# Reading a minibinder's interface with enoyl-CoA hydratase

Tryptophan, with its broad ring and hydrogen-bonding NH, is the signature residue of this site on an enoyl-CoA hydratase from Caballeronia. Our binder is an 84-residue helical miniprotein. All structures and binding outcomes here come from computation, not measurement.

Target sequence, possibly a single domain: MKVAFFKGKHPGWKGWLGVLTKWWTCGPYSHCELVFGTQASTGLSTCWSSTWLDKGVRCAQIVLDPAMWDVIDVPTTAEQDAAALAWFKANEGAPYDTLALFGFLFRPLKGVGNRYFCDEACLEAMGFPEAWRYDPNSAYQLLLGVAGLLEANVKCGMVPHQLAPLESV

Starting binder: SRHMSKKELKELMKEMIENLDKYDDEKSEDLKQFIEFNADFLEAFLLSYGTEEDKKELEEAKKKGISKKEMRRLMMKYIPKYLN

Folding the sequences together gives this model.
């Protein structure tokens, strides 16, 4: 599954908001999307996330310009991909978590169960526990690390049953 | 985890006012979206700093539809009240 992370700039006050988010989270990313496919004829990718502007969880068609986006390929199974898409379709229209967005101003707040920040929605769809703890930059590092470990296991032919548990201390 | 200081928050709210003041067209869709964003910010701000009267004032203003002038007035009211 591909996950896209926005590193670009928006004009006007949205650009200023992106700078604030990057400053608070100590990284280049202010937004993220799960990518479910790209139409070859248009270059449009079918993406799911949650945004303040769209009033919550929605599907969008996005040209993932490499100047504006970095994309991680997480080697998920077809079952995991289908579960992520089903999660988004079941939660389409769930409101954006505005209090989580402003939580860096006041104090960390645990998310409300039916409201989602952008990376929270993406990590929830992927089945990660406590997705509310992550911002776009920490989510990027999480998924980069997970993808790296999964790729190493596939390339090395490592089979988990060959890694027997250590019984002694 | 990091929280904004009162000084940083004061500067943030002043910058929001400066960005409001850049709009000439009261009916711009971009201005309307920015006013909604500022109102959501103030709602979260008043949960932490405000009185029940302040929360009611904002709620009534949201019901009427907040103009640029009214949003600016509310922001200018709360900065000295809570952040000075």
């Amino acid at each position: 599954m591909k996950v896209a992370f926005f590193k670009g700039k928006h004009p006007g006050w949205k650009g200023w908001l992106g700078v604030l988010t990057k400053w608070w989270t100590c990284g280049p990313y202010s937004h993220c999307e799960l990518v479910f496919g790209t139409q070859a004829s248009t270059g449009l990718s079918t993406c799911w996330s949650s945004t303040w502007l769209d009033k919550g969880v929605r599907c969008a068609q996005i040209v993932l310009d490499p100047a504006m986006w970095d994309v991680i390929d997480v080697p998920t199974t077809a079952e995991q991909d289908a579960a992520a898409l089903a999660w988004f379709k079941a939660n389409e229209g769930a409101p954006y978590d505005t209090l989580a967005l402003f939580g860096f101003l006041f104090r960390p707040l645990k998310g409300v169960g039916n409201r989602y920040f952008c990376d929270e929605a993406c990590l929830e769809a992927m089945g990660f526990p406590e997705a509310w703890r992550y911002d776009p930059n920490s989510a990027y590092q999480l998924l980069l690390g997970v993808a790296g470990l999964l790729e190493a296991n596939v390339k090395c032919g490592m089979v988990p049953h060959q890694l027997a548990p250590l019984e002694s201390v | 985890s990091r929280h904004m200081s009162k000084k940083e928050l004061k500067e943030l709210m002043k910058e929001m006012i400066e960005n409001l003041d850049k709009y000439d067209d009261e009916k711009s869709e971009d201005l309307k979206q920015f006013i909604e964003f500022n109102a959501d910010f103030l709602e979260a701000f008043l949960l932490s700093y405000g009185t029940e009267e302040d929360k009611k004032e904002l709620e009534e203003a949201k019901k009427k539809g907040i103009s640029k002038k009214e949003m600016r007035r509310l922001m200018m009211k709360y900065i000295p009240k809570y952040l000075n």

Each candidate carries mutations in the binder and is compared with the parent sequence, the best design so far.

## 1. Position 48

Ser48, in helix 2, only grazes the target's Phe106. What happens if we mutate Ser48 to Ala?

Predicted affinity is essentially unchanged, so the parent sequence stays. Alanine rests against Phe106, but so small a contact apparently adds little.

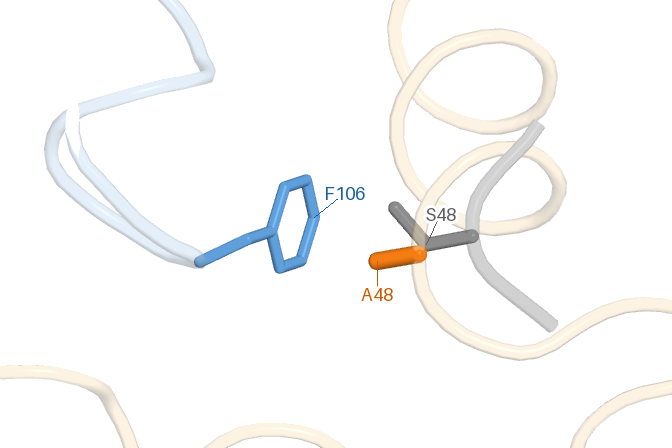
Ser48 to Ala beside target Phe106, with the old side chain gray, the new one orange and the target blue. These views use one predicted model apiece and draw its polar contacts as dashes; the description keeps to bonds found in a majority of the models.

## 2. Positions 12, 23, 34 and 36

Binder Leu12 lies against target Trp16 and Leu20. Tyr23 brushes target Trp13, Phe34 packs against it, and Glu36 meets target Trp52 and Lys55. How do Leu12 to Met, Tyr23 to Trp, Phe34 to Ala and Glu36 to Met fare together?

The candidate underperforms in silico and has no reliable pose. Losing an aromatic contact and the Lys55 salt bridge could both matter.

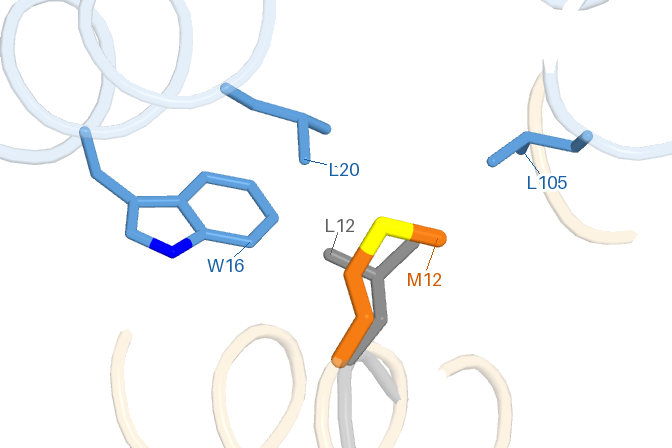
Leu12 to Met, overlaid on the earlier design's pose, near target Trp16, Leu20 and Leu105.

## 3. Position 19

Asn19, in helix 1, makes no lasting contact with the target. What does Asn19 to Asp do?

Predicted affinity increases greatly, and this becomes the parent sequence. Asp19 hydrogen-bonds to target Trp16, plausibly because a carboxylate is a strong acceptor for the indole NH. Other contacts shift too: binder Ser1 gains target Trp24 and Met4 gains Phe104, while His3 loses its bonds to the backbone of Phe106 and Arg107.

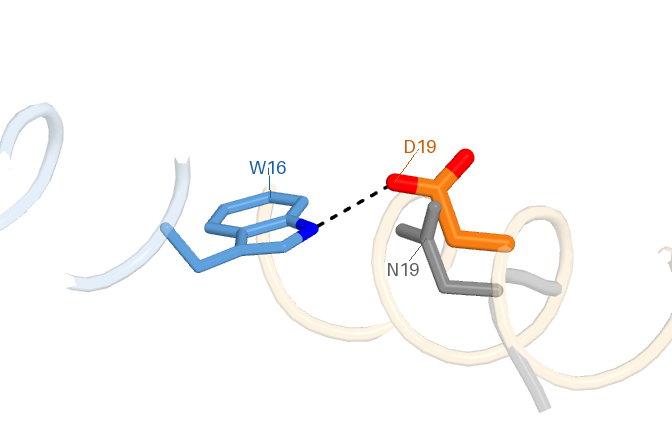
Asn19 to Asp beside target Trp16.

## 4. Position 15

Glu15, a helical turn away, leans on the same Trp16. What follows from Glu15 to Pro?

This mutation is predicted to destabilize the complex severely, and no dependable pose emerges. Proline lacks a backbone NH and probably distorts helix 1 where it meets Trp16.

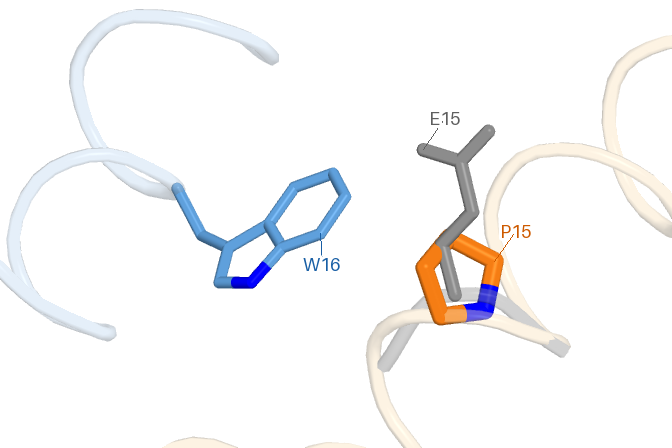
Glu15 to Pro beside target Trp16.

## 5. Position 27

Lys27 sits in a loop, without steady target contact. Does Lys27 to Asn matter?

The two sequences are about level by the score, and we keep the parent. Asparagine is equally uninvolved. Binder Phe37 loses contact with target Leu101, at no evident cost.

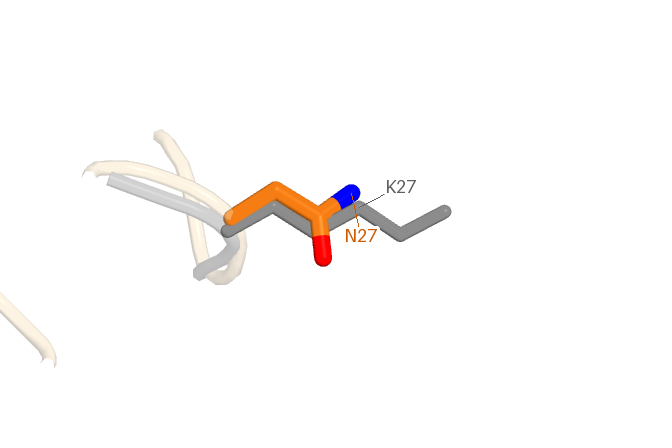
Lys27 to Asn, with no target residue near enough to draw.

## 6. Positions 9, 15, 33 and 36

Binder Leu9 touches target Leu105, Glu15 touches Trp16, Gln33 touches Trp13, and Glu36 meets Trp52 and Lys55. What should we expect from Leu9 to Phe, Glu15 to Arg, Gln33 to Met and Glu36 to Met?

Predicted affinity decreases. Phe9 moves to target Phe104, Arg15 keeps Trp16, and both methionines touch Trp52. The salt bridge disappears, as do contacts from binder Ser1 and Arg2, and the added hydrophobic packing seemingly cannot compensate.

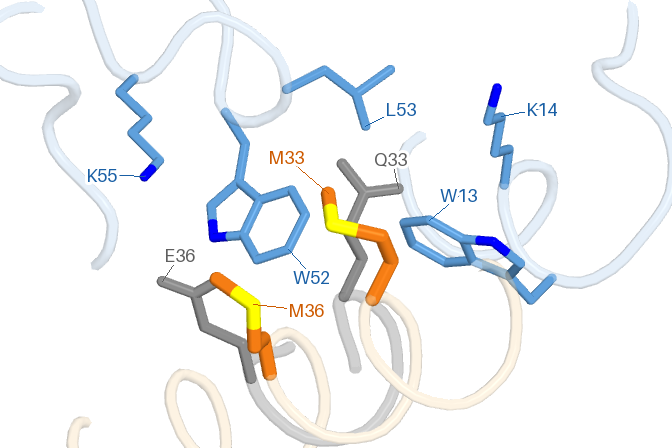
Gln33 to Met and Glu36 to Met among target Trp13, Lys14, Trp52, Leu53 and Lys55.

## 7. Positions 23, 34, 36 and 44

Binder Tyr23 skims target Trp13, Phe34 contacts Trp13 and Trp16, Glu36 pairs with Lys55, and Ala44 nestles against Phe102 and Phe106. Where do Tyr23 to Ile, Phe34 to Leu, Glu36 to Gln and Ala44 to Tyr take us?

The result is far inferior by the score, with no trustworthy placement. Tyrosine may overcrowd alanine's space, though any of the mutations could contribute.

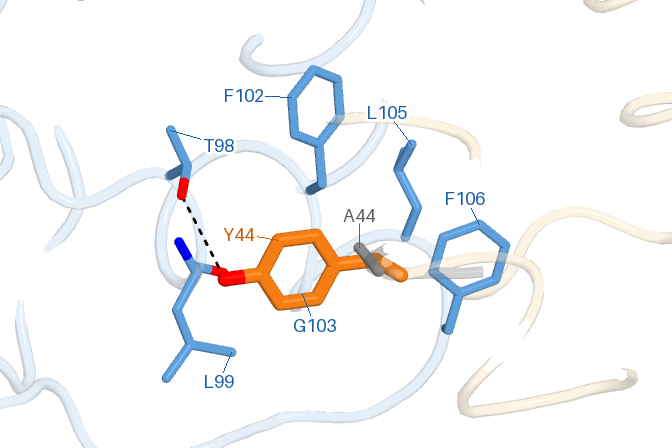
Ala44 to Tyr near target Thr98, Leu99, Phe102 and Phe106.

## 8. Positions 2, 9, 33 and 34

Binder Arg2 lies along target Trp23 and Cys26 and forms a backbone hydrogen bond with Trp24. Leu9 meets target Leu105, while Gln33 and Phe34 share Trp13. What comes of Arg2 to Lys, Leu9 to Phe, Gln33 to His and Phe34 to Met?

The candidate underperforms badly in silico. With its pose uncertain, contacts cannot tell us why.

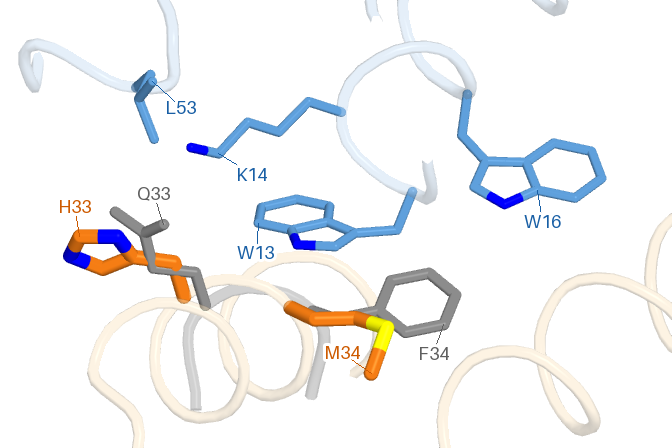
Gln33 to His and Phe34 to Met near target Trp13, Lys14, Trp16 and Leu53.

## 9. Position 12

Leu12, in helix 1, touches target Trp16 and Leu20. How does the complex respond to Leu12 to Ala?

Predicted affinity holds about steady, and the parent sequence stands. Alanine keeps Trp16 but loses Leu20, suggesting that leucine's bulk is dispensable.

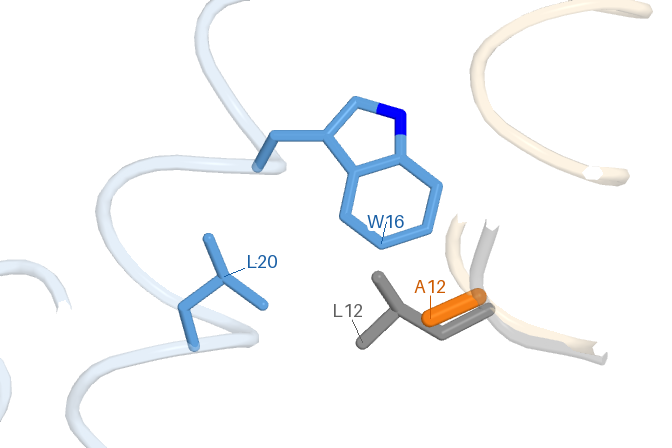
Leu12 to Ala beside target Trp16 and Leu20.

## 10. Positions 19, 34, 36 and 45

Binder Asp19 bonds to target Trp16, Phe34 contacts Trp13 and Trp16, Glu36 pairs with Lys55, and Phe45 grazes Leu105. What about Asp19 to Val, Phe34 to Ile, Glu36 to Lys and Phe45 to Trp?

Together they are predicted to destabilize the complex greatly, leaving no convincing pose. Valine's side chain cannot hydrogen-bond, and Lys36 could repel target Lys55, but neither effect is isolated.

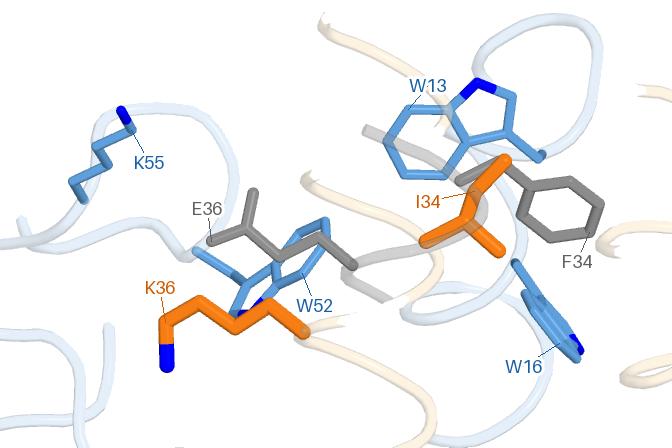
Phe34 to Ile and Glu36 to Lys near target Trp13, Trp16, Trp52 and Lys55.

## 11. Position 41

Phe41, in helix 2, packs against target Phe102 and Phe104. What is the effect of Phe41 to Ile?

Predicted affinity decreases. Isoleucine retains only Phe102, and as surrounding contacts rearrange, binder Ser48 loses a hydrogen bond to the backbone of target Leu105. The longer, flat ring probably bridges the target's phenylalanines better.

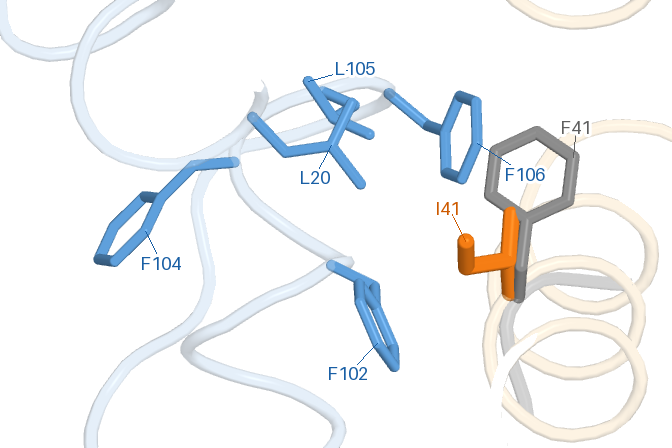
Phe41 to Ile among target Leu20, Phe102, Phe104, Leu105 and Phe106.

## 12. Positions 30, 40, 66 and 78

Binder Asp30 hydrogen-bonds to target Trp13, and Asp40 bonds to Trp52 while touching Thr98 and Phe102. Ile66 and Tyr78 have no steady target contacts. How do Asp30 to Glu, Asp40 to Glu, Ile66 to Leu and Tyr78 to Phe compare?

This candidate is much inferior by the score and lacks a credible pose. Longer acids may misplace the hydrogen bonds, or the other mutations may disturb the fold.

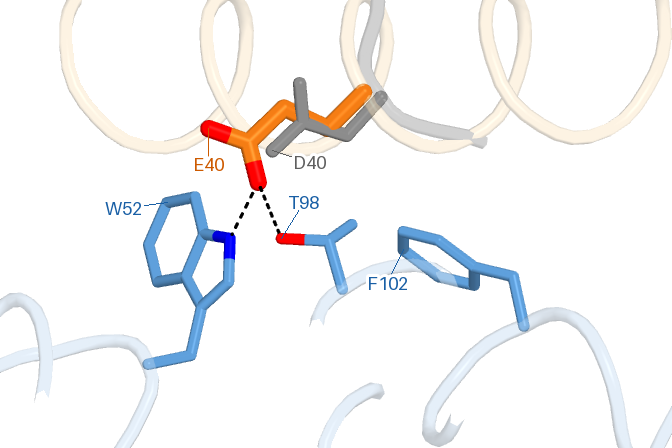
Asp40 to Glu near target Trp52, Thr98 and Phe102.

## 13. Positions 12, 38, 76 and 80

Binder Leu12 contacts target Trp16 and Leu20. Asn38, in helix 2, and Met76 and Pro80, in helix 4, make no regular target contact. What results from Leu12 to Ala, Asn38 to Leu, Met76 to Lys and Pro80 to Gly?

The candidate outperforms the parent sequence by a wide margin in silico and replaces it. Ala12 keeps Trp16, and binder Met16 picks up Leu20. The other new residues stay off the interface, so contacts explain little. Since Ala12 alone was neutral, the others probably contribute, perhaps through the binder's fold.

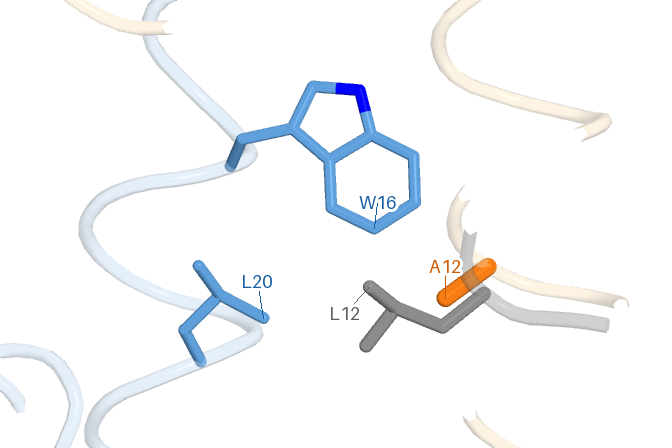
Leu12 to Ala beside target Trp16 and Leu20.

## 14. Positions 12, 14, 47 and 80

Binder Ala12 touches target Trp16, and Leu47 touches Leu99 and Phe106. The binder's Lys14 and Gly80 are off the interface. What do Ala12 to Leu, Lys14 to Glu, Leu47 to Glu and Gly80 to Pro yield?

Predicted affinity decreases. Leu12 reaches target Trp16, Leu20 and Phe104, but Glu47 loses its hold on the target. A charge likely suits that hydrophobic patch poorly, though the two reversions may also count.

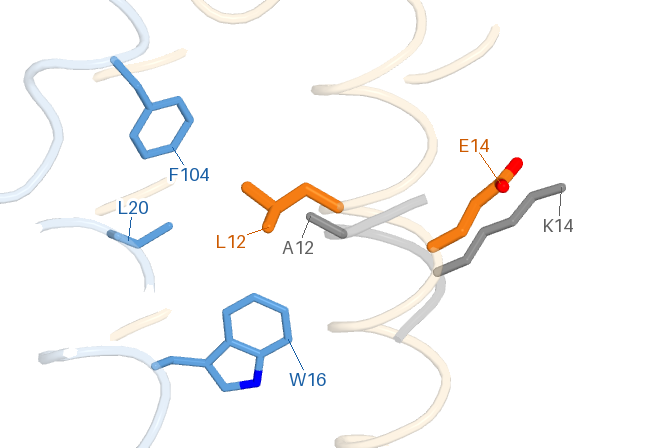
Ala12 to Leu and Lys14 to Glu, with target Trp16, Leu20 and Phe104.

## 15. Position 3

His3, in the N-terminal loop, lightly brushes target Trp23 and Phe104. What does His3 to Tyr bring?

It underperforms in silico. Tyrosine contacts target Leu105, Phe106 and Arg107 and bonds to the Arg107 backbone, while binder Arg2 loses its packing against Trp24. The new contacts may pull the loop from a better position.

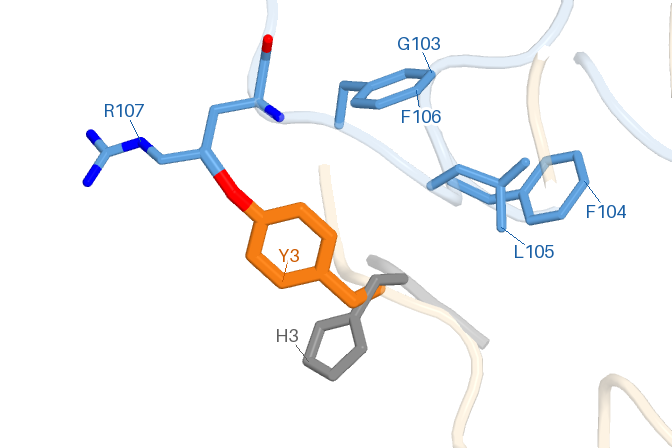
His3 to Tyr beside target Gly103 through Arg107.

## 16. Position 9

Leu9, in helix 1, rests on target Leu105. How does Leu9 to Tyr fare?

The mutation is predicted to destabilize the complex. Tyrosine touches both Phe104 and Leu105, but binder Met16 loses target Leu20 and Ala44 loses Phe106. The ring may wedge the surfaces apart, consistent with the setbacks in both Phe9 candidates.

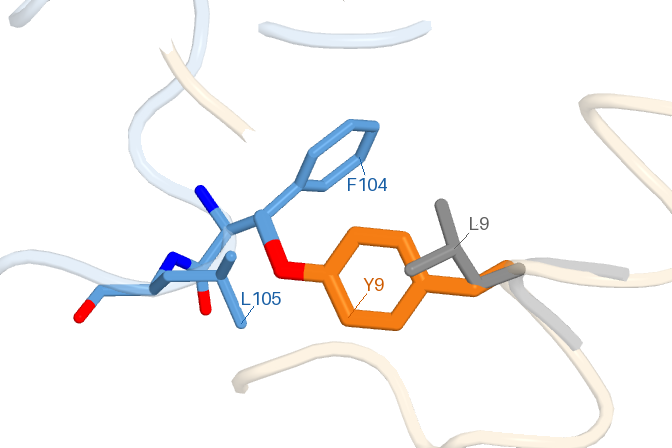
Leu9 to Tyr beside target Phe104 and Leu105.

## 17. Position 37

Phe37, in helix 2, sits among target Trp13, Trp16, Leu17, Trp52 and Phe102. What happens with Phe37 to Leu?

Predicted affinity decreases sharply. Leucine misses Trp16 and Phe102, and binder Asp30 loses a hydrogen bond to Trp13. It appears too small to fill this aromatic pocket.

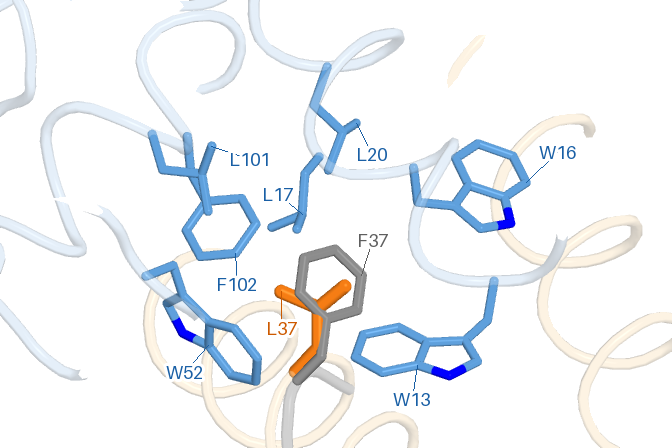
Phe37 to Leu among target Trp13, Trp16, Leu17, Leu20, Trp52 and Phe102.

## What the target asks of a binder

Candidate 13 is the best overall, with a confidently modelled interface and far higher predicted affinity than the start. It carries Leu12 to Ala, Asn19 to Asp, Asn38 to Leu, Met76 to Lys and Pro80 to Gly.

Final binder: SRHMSKKELKEAMKEMIEDLDKYDDEKSEDLKQFIEFLADFLEAFLLSYGTEEDKKELEEAKKKGISKKEMRRLMKKYIGKYLN

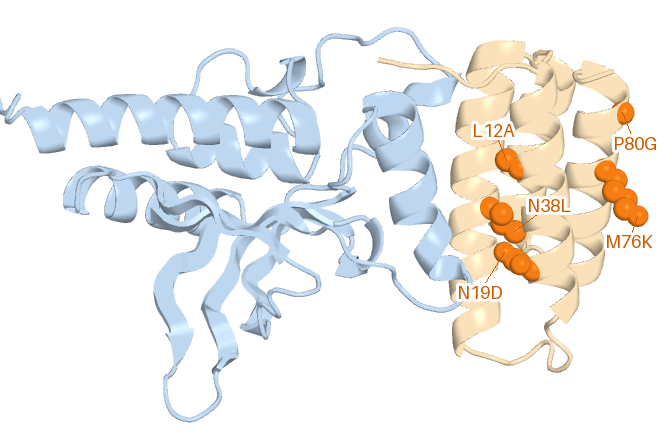
The final complex, with the target pale blue, the binder pale orange and the side chains that differ from the start as orange spheres.

The predictions favor aromatic rings at binder positions 37 and 41, facing the target's tryptophans and phenylalanines, and aspartate at 19 to bond with target Trp16. They prefer leucine to a ring at 9, while alanine suffices at 12 and 48.

With less certainty, because these changed only in groups, they favor keeping binder Phe34 and Asp30 against target Trp13, Asp40 against Trp52, Glu36 opposite Lys55, and small Ala44 and hydrophobic Leu47 against Phe106. They argue against proline at 15, tyrosine at 3, and adding contacts at the expense of those already holding the binder in place.